Engineer: The target is a DUF5397 family protein from Acidithiobacillus, possibly just one domain: MPPLLENVLYNHEIRRVPMQPHIAGFPHPELIGTFRQFGPFGIPYQILKEGHDTVKGWTVEIEVPQTGERLEYPLKDALDDPEAR
The starting design is a 92-residue helical minibinder: SNMTFDDAKDLMDRVNRIEHFVKELAAEGEIDERKLRMIKDIVEEVREIEDEIEEVLEEDEEEGEEAEIRRAFLRIILRLLKMILKILRRLQ

Predicted starting complex, target first:
């Protein structure tokens, strides 16, 4: 239970909170549609859309043009992968 | 499973290097005795990698999203290996 003397600070912080505090969205929408490759010598893949926000981070849905395979892939790994040439 | 996702990425790199070499070999016009021996050795290596991946996938009963991603990645590698074998068969 907060003391009365700190009630002003408590109310001040509550009123300062922006109307949209928690933007829960895919953090890198600019990657959608782009091509990357599995490491410096890997085959290319296309990032098709956002995947899911998991306890281990976001994923993306990718497609490998050479094989036609689609899979969910960690966003962290996609960010570390180079752009496809 | 005794293969991590990082291990699978290293394997992808190795398989892609094999693919590049095979494509360069196919682009050469002449197939001599040395090239035929190299092709045979590559086929054996590719089939050994296939067998290792198939065994890992067959024994991998780990549950969870990370494990499913790893298995999907290994299946992509298998498809790449089968494509490489098709190229090699045409060279023989």
């Amino acid at each position: 239970m907060p003391p009365l003397l700190e009630n002003v600070l408590y109310n001040h912080e509550i009123r300062r909170v922006p109307m949209q505090p928690h933007i829960a969205g895919f953090p890198h929408p600019e990657l959608i549609g782009t091509f990357r490759q599995f490491g410096p010598f890997g085959i290319p893949y296309q990032i098709l859309k956002e995947g899911h926000d998991t306890v281990k981070g976001w994923t993306v849905e990718i497609e490998v043009p050479q094989t036609g395979e689609r899979l969910e892939y960690p966003l962290k790994d996609a960010l570390d992968d180079p752009e496809a040439r | 499973s005794n293969m991590t996702f990082d291990d699978a990425k290293d394997l992808m790199d190795r398989v892609n290097r094999i693919e590049h070499f095979v494509k360069e070999l196919a682009a050469e016009g002449e197939i001599d005795e040395r090239k035929l021996r190299m092709i045979k050795d590559i086929v054996e290596e590719v089939r050994e990698i296939e067998d290792e991946i198939e065994e890992v996938l067959e024994e991998d009963e780990e549950e969870g999203e990370e494990a499913e991603i790893r298995r999907a990645f290994l299946r992509i590698i298998l498809r790449l290996l089968k494509m490489i074998l098709k190229i090699l068969r045409r060279l023989q």
What does the site look like?

Analyst: The target offers strand residues V64, E69 and L71 through P74, with D77 in a helix. Loops supply F38, G39, F41, G42, I43, T54, K56, Q66 and T67. The starting design has no reliable placement against it. All structures and binding effects here are computed, with no experimental measurements behind them.

Engineer: What does K9E do in the binder's first helix?

Analyst: Predicted binding is reduced. The mutation reverses a charge, but neither version docks convincingly, so no contact explains the loss. K9 stays.

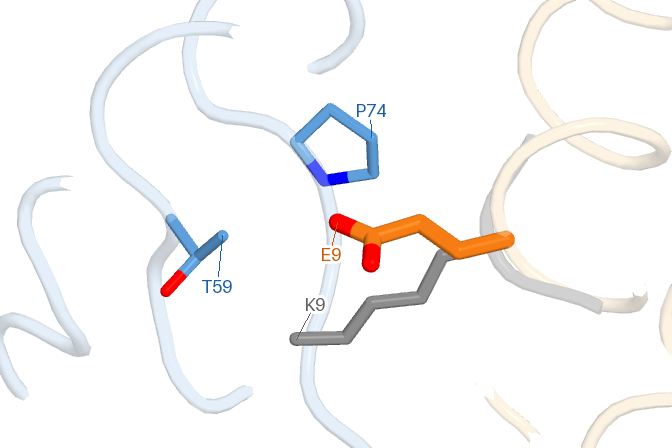
K9E near target T59 and P74, with the old binder laid onto the new pose, the old side chain gray, the new one orange and target residues blue. In every panel, a dashed line is a polar contact in that particular model; the description keeps to bonds found in a majority of the models.

Engineer: And M83K, in the third helix?

Analyst: Predicted binding is essentially unchanged. The placement is uncertain with either the hydrophobic methionine or the charged lysine, and M83 remains.

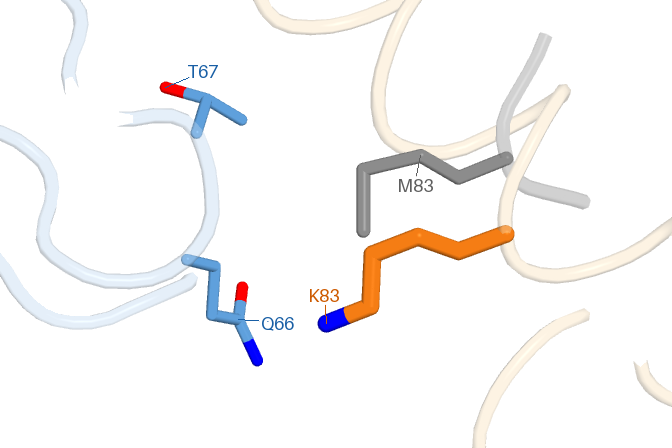
M83K with target Q66 and T67.

Engineer: What about E65Q, in the same helix?

Analyst: The calculation has no real preference. Removing this negative charge leaves the docking unresolved, so the starting sequence is still the best design so far.

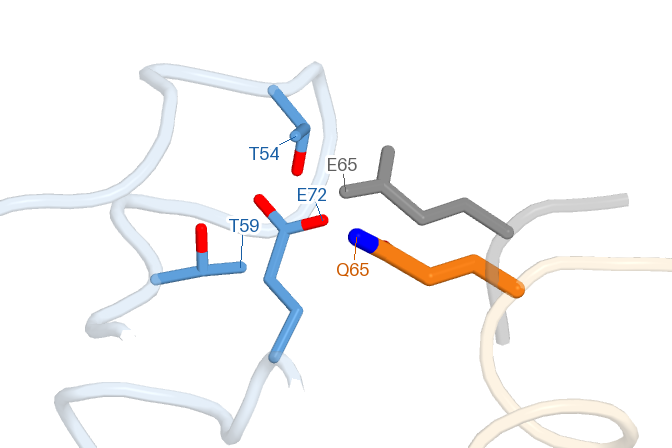
E65Q with target T54, T59 and E72.

Engineer: How does F5Y fare in the first helix?

Analyst: This mutant is predicted to bind better. The binder now takes a defined position, with Y5 hydrogen bonding to target D77. Tyrosine keeps the aromatic ring and adds a hydroxyl that can donate to a carboxylate, which plausibly helps settle the orientation. It becomes the best design so far.

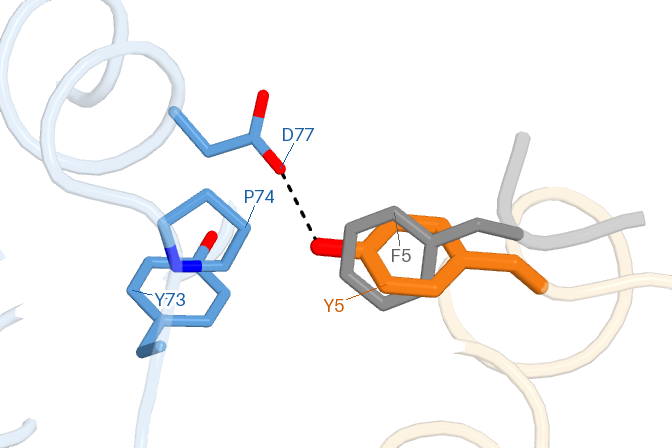
F5Y with target Y73, P74 and D77.

Engineer: What happens with R79K, in the third helix?

Analyst: Predicted affinity increases. Like the arginine, K79 rests against target T67 and hydrogen bonds to its backbone, but it also forms a salt bridge with target E69. Both side chains are positive, so the difference probably lies in how lysine's compact tip fits. K79 is carried forward with Y5.

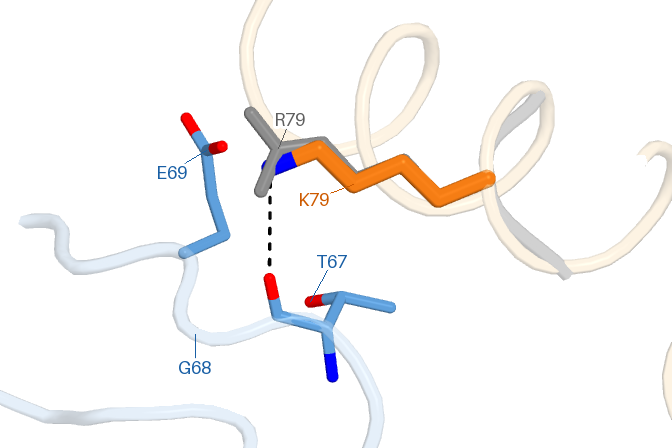
R79K with target T67, G68 and E69.

Engineer: And F73N, also in the third helix?

Analyst: The modelled interface deteriorates sharply. Binder F73 nestles against target F38, L71 and Y73, and with asparagine the binder has no dependable position. A small polar amide presumably cannot replace a large ring on this hydrophobic patch. F73 stays.

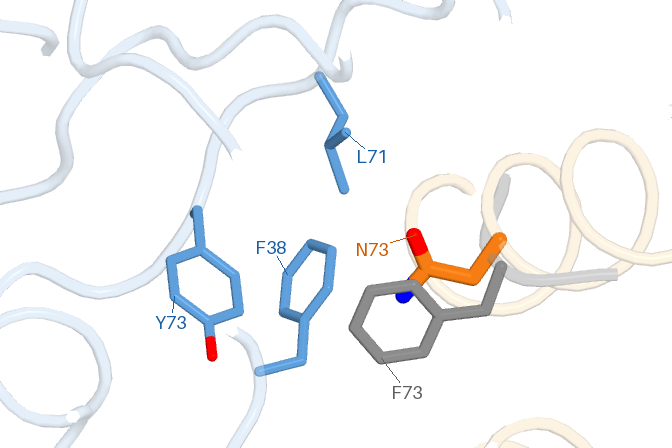
F73N with target F38, L71 and Y73, the mutant laid onto the earlier design's pose.

Engineer: What does D13E do in the first helix?

Analyst: Predicted binding is improved. Binder D13 only grazes target F41 and G42, whereas E13 lies against F41. The charge is the same, so the extra methylene likely helps by reaching the loop. E13 joins the best design so far.

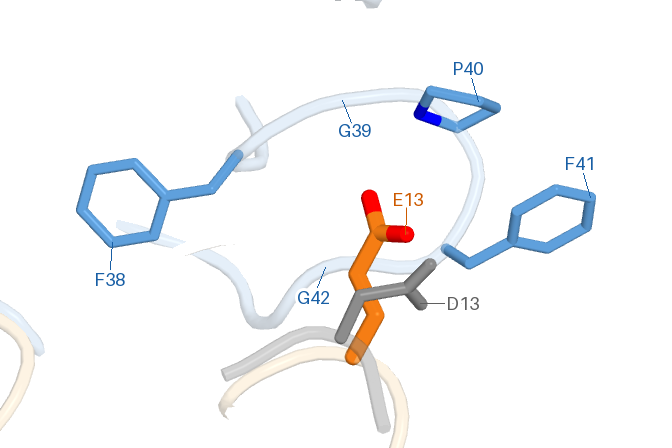
D13E with target F38, G39, P40, F41 and G42.

Engineer: Back at binder position 79, how does K79Y do?

Analyst: It is disfavored by the calculation. Tyrosine leans on target Q66 and T67 but gives up lysine's hydrogen bond to the T67 backbone, along with the positive charge.

The first helix's contacts shift too. Binder Y5 gains target P74, while binder M12 loses target I43 and binder E13 loses target F41. Binder N16 moves its hydrogen bond from the backbone of target F41 to that of F38, and now rests on F41. The added packing apparently does not repay the losses, and K79 remains.

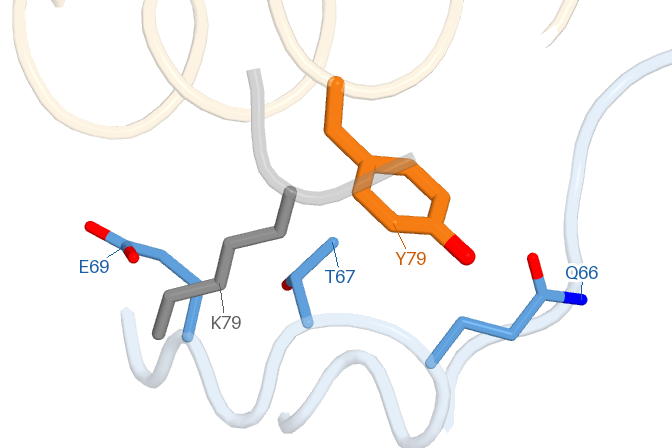
K79Y with target Q66, T67 and E69.

Engineer: And A72K, in the third helix?

Analyst: Predicted affinity decreases. Both side chains touch target L71, but the mutant loses a salt bridge between binder R75 and target E69. A long, positive side chain one turn from R75 may crowd or repel it. Alanine is retained.

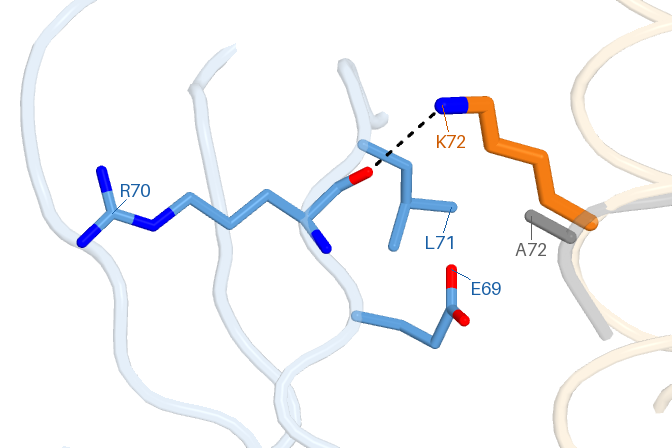
A72K with target E69, R70 and L71.

Engineer: What about E48A, in the second helix?

Analyst: Predicted binding stays about level. Neither side chain makes lasting contact with the target, which probably explains the indifference. The mutation is not kept.

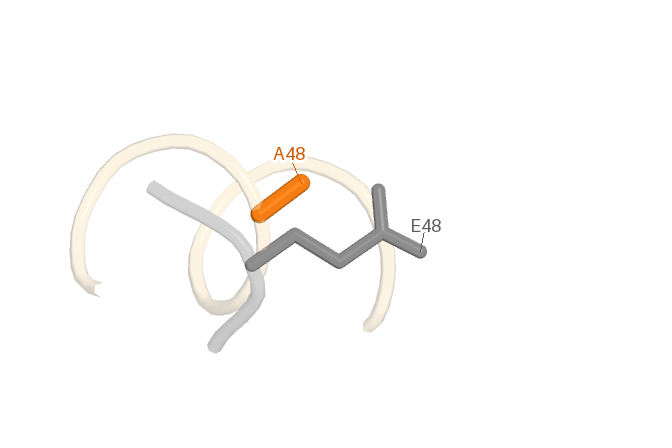
E48A, with no target residue close enough to be drawn.

Engineer: How does I76S fare in the third helix?

Analyst: The mutant is predicted to bind far worse. Binder I76 sits against target V64 and E69, and with serine the docking becomes unreliable. Serine is both smaller and more polar, and either property could be responsible. I76 stays.

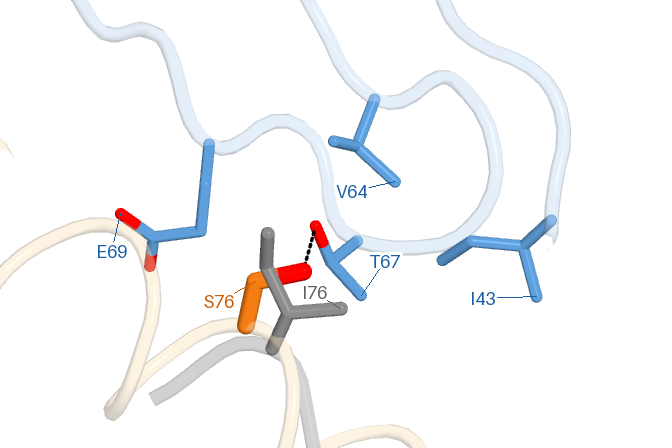
I76S with target I43, V64, T67 and E69.

Engineer: And E19P, in the first helix?

Analyst: Predicted binding is reduced. Binder E19 just brushes target Q66, and proline makes no consistent contact, although binder E13 gains a hydrogen bond to the backbone of target F41. Losing so faint a contact explains little. Proline lacks a backbone NH and may distort the helix. E19 remains.

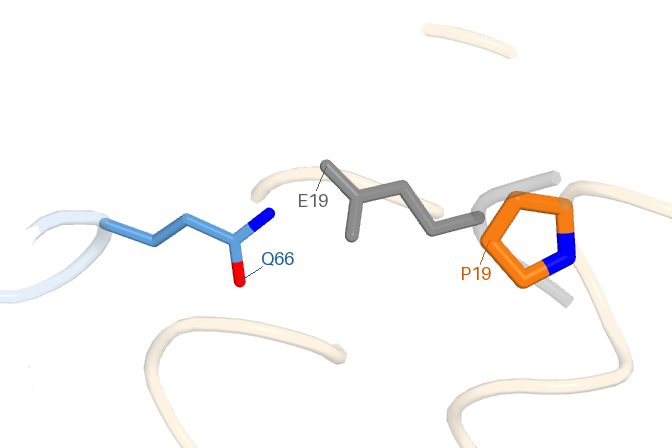
E19P with target Q66.

Engineer: What does I76A do?

Analyst: Predicted affinity falls steeply. Isoleucine's packing against target V64 and E69 again gives way to an uncertain placement. Alanine is nonpolar and suits helices, so lost bulk seems sufficient to do the damage. The best design so far keeps I76.

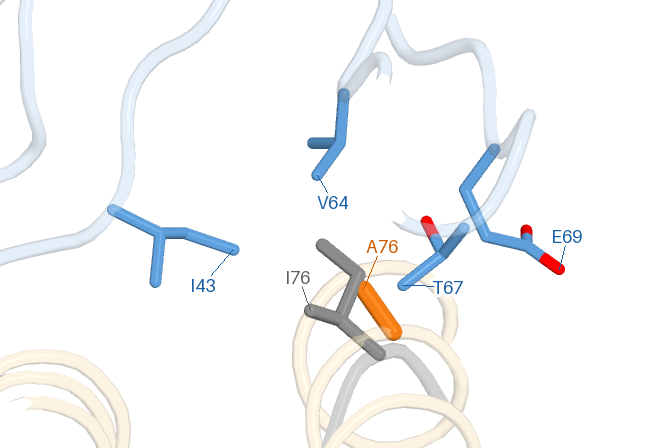
I76A with target I43, V64, T67 and E69.

Engineer: And I76Q?

Analyst: The calculation strongly disfavors it. Glutamine is closer to isoleucine in size, yet it too leaves the binder without a settled position on target V64 and E69. Together, these mutants suggest that the position needs both bulk and hydrophobicity, so isoleucine stays.

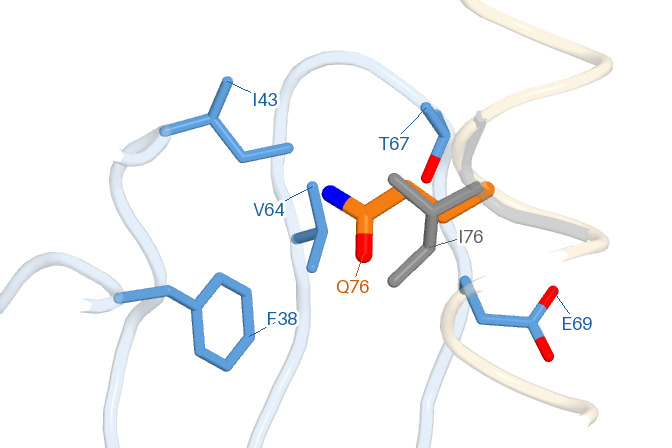
I76Q with target F38, I43, V64, T67 and E69, the mutant laid onto the earlier design's pose.

Engineer: What happens with N16G, in the first helix?

Analyst: The modelled interface improves. Binder N16 hydrogen bonds to the backbone of target F41 and presses on I43, whereas glycine only skims F41, G42 and I43.

Elsewhere, binder Y5 gains target P74, binder I76 gains target L71, and binder E13 moves from target F41 to G39. Binder I69 loses target P74, and the salt bridge from binder R75 to target E69 disappears. These trades do not clearly explain the gain, though removing the side chain may let the helices seat better. G16 is carried forward.

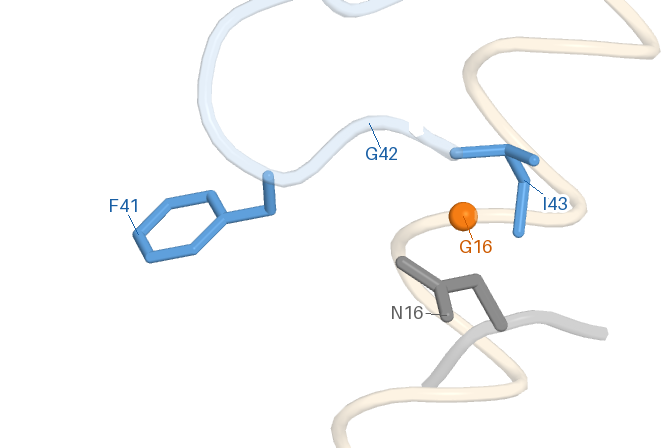
N16G with target F41, G42 and I43.

Engineer: How about A72S?

Analyst: Predicted binding is about the same. Serine touches target L71 as alanine does, and binder E13 picks up target F38. Set beside the lysine mutant, this suggests that a small side chain is tolerated here even with a hydroxyl. The best design so far keeps A72.

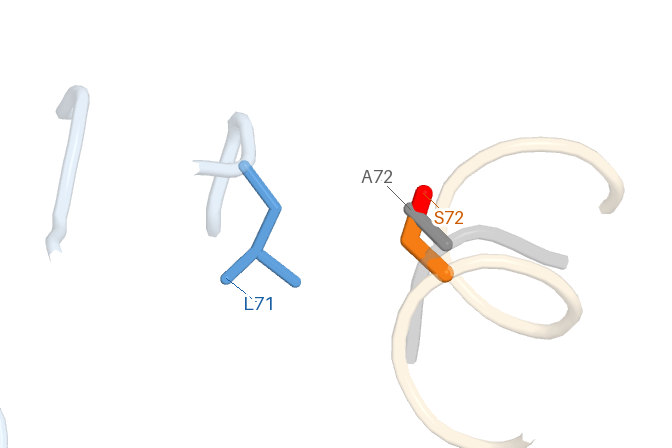
A72S with target L71.

Engineer: And I69L, in the third helix?

Analyst: It is favored by the calculation. Binder I69 lies against target E72, while leucine meets target P74 instead, and binder Y5 loses its contact with that proline. Leucine branches farther from the backbone, which may suit it to the nonpolar proline ring. L69 is kept.

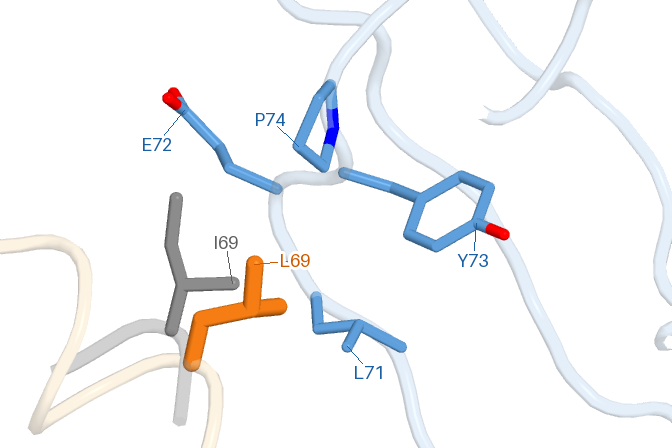
I69L with target L71, E72, Y73 and P74.

Engineer: Which design comes out best overall?

Analyst: The one combining F5Y, D13E, N16G, I69L and R79K. It is predicted to bind far better than the start, with a confidently modelled interface. Its sequence is: SNMTYDDAKDLMERVGRIEHFVKELAAEGEIDERKLRMIKDIVEEVREIEDEIEEVLEEDEEEGEEAELRRAFLRIILKLLKMILKILRRLQ

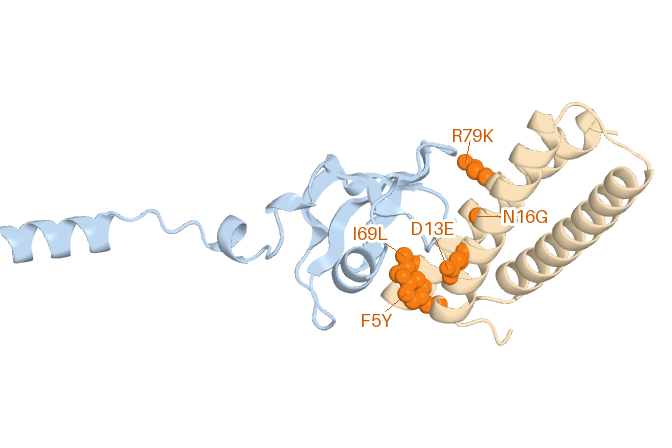
The whole final complex, with the target pale blue, the binder pale orange and the side chains that differ from the start as orange spheres.

Engineer: So what does this target want from a binder?

Analyst: The predictions favor a hydrophobic center supplied by the third helix. Binder F73 provides a large ring for target F38, L71 and Y73, and binder I76 provides aliphatic bulk for target V64, E69 and L71. Beside them, leucine at binder position 69 suits target P74, and a small residue at binder position 72 suits target L71. Binder M12 covers target F38 and I43, and binder L80 meets target I43, Q66 and T67, though neither is tested by mutation.

Around that center, they favor polar partners: binder Y5 hydrogen bonding to target D77, and binder K79 pairing with target E69. The final model also has salt bridges from binder K9 to target D77 and from binder E66 to target K56, plus a hydrogen bond from binder E19 to target Q66. Facing the target loop from F38 to I43, glutamate is preferred over aspartate at binder position 13, and glycine over asparagine at 16.

On the binder, the predictions argue against glutamate at 9, proline at 19, lysine at 72 and tyrosine at 79, and most strongly against small or polar replacements for F73 and I76.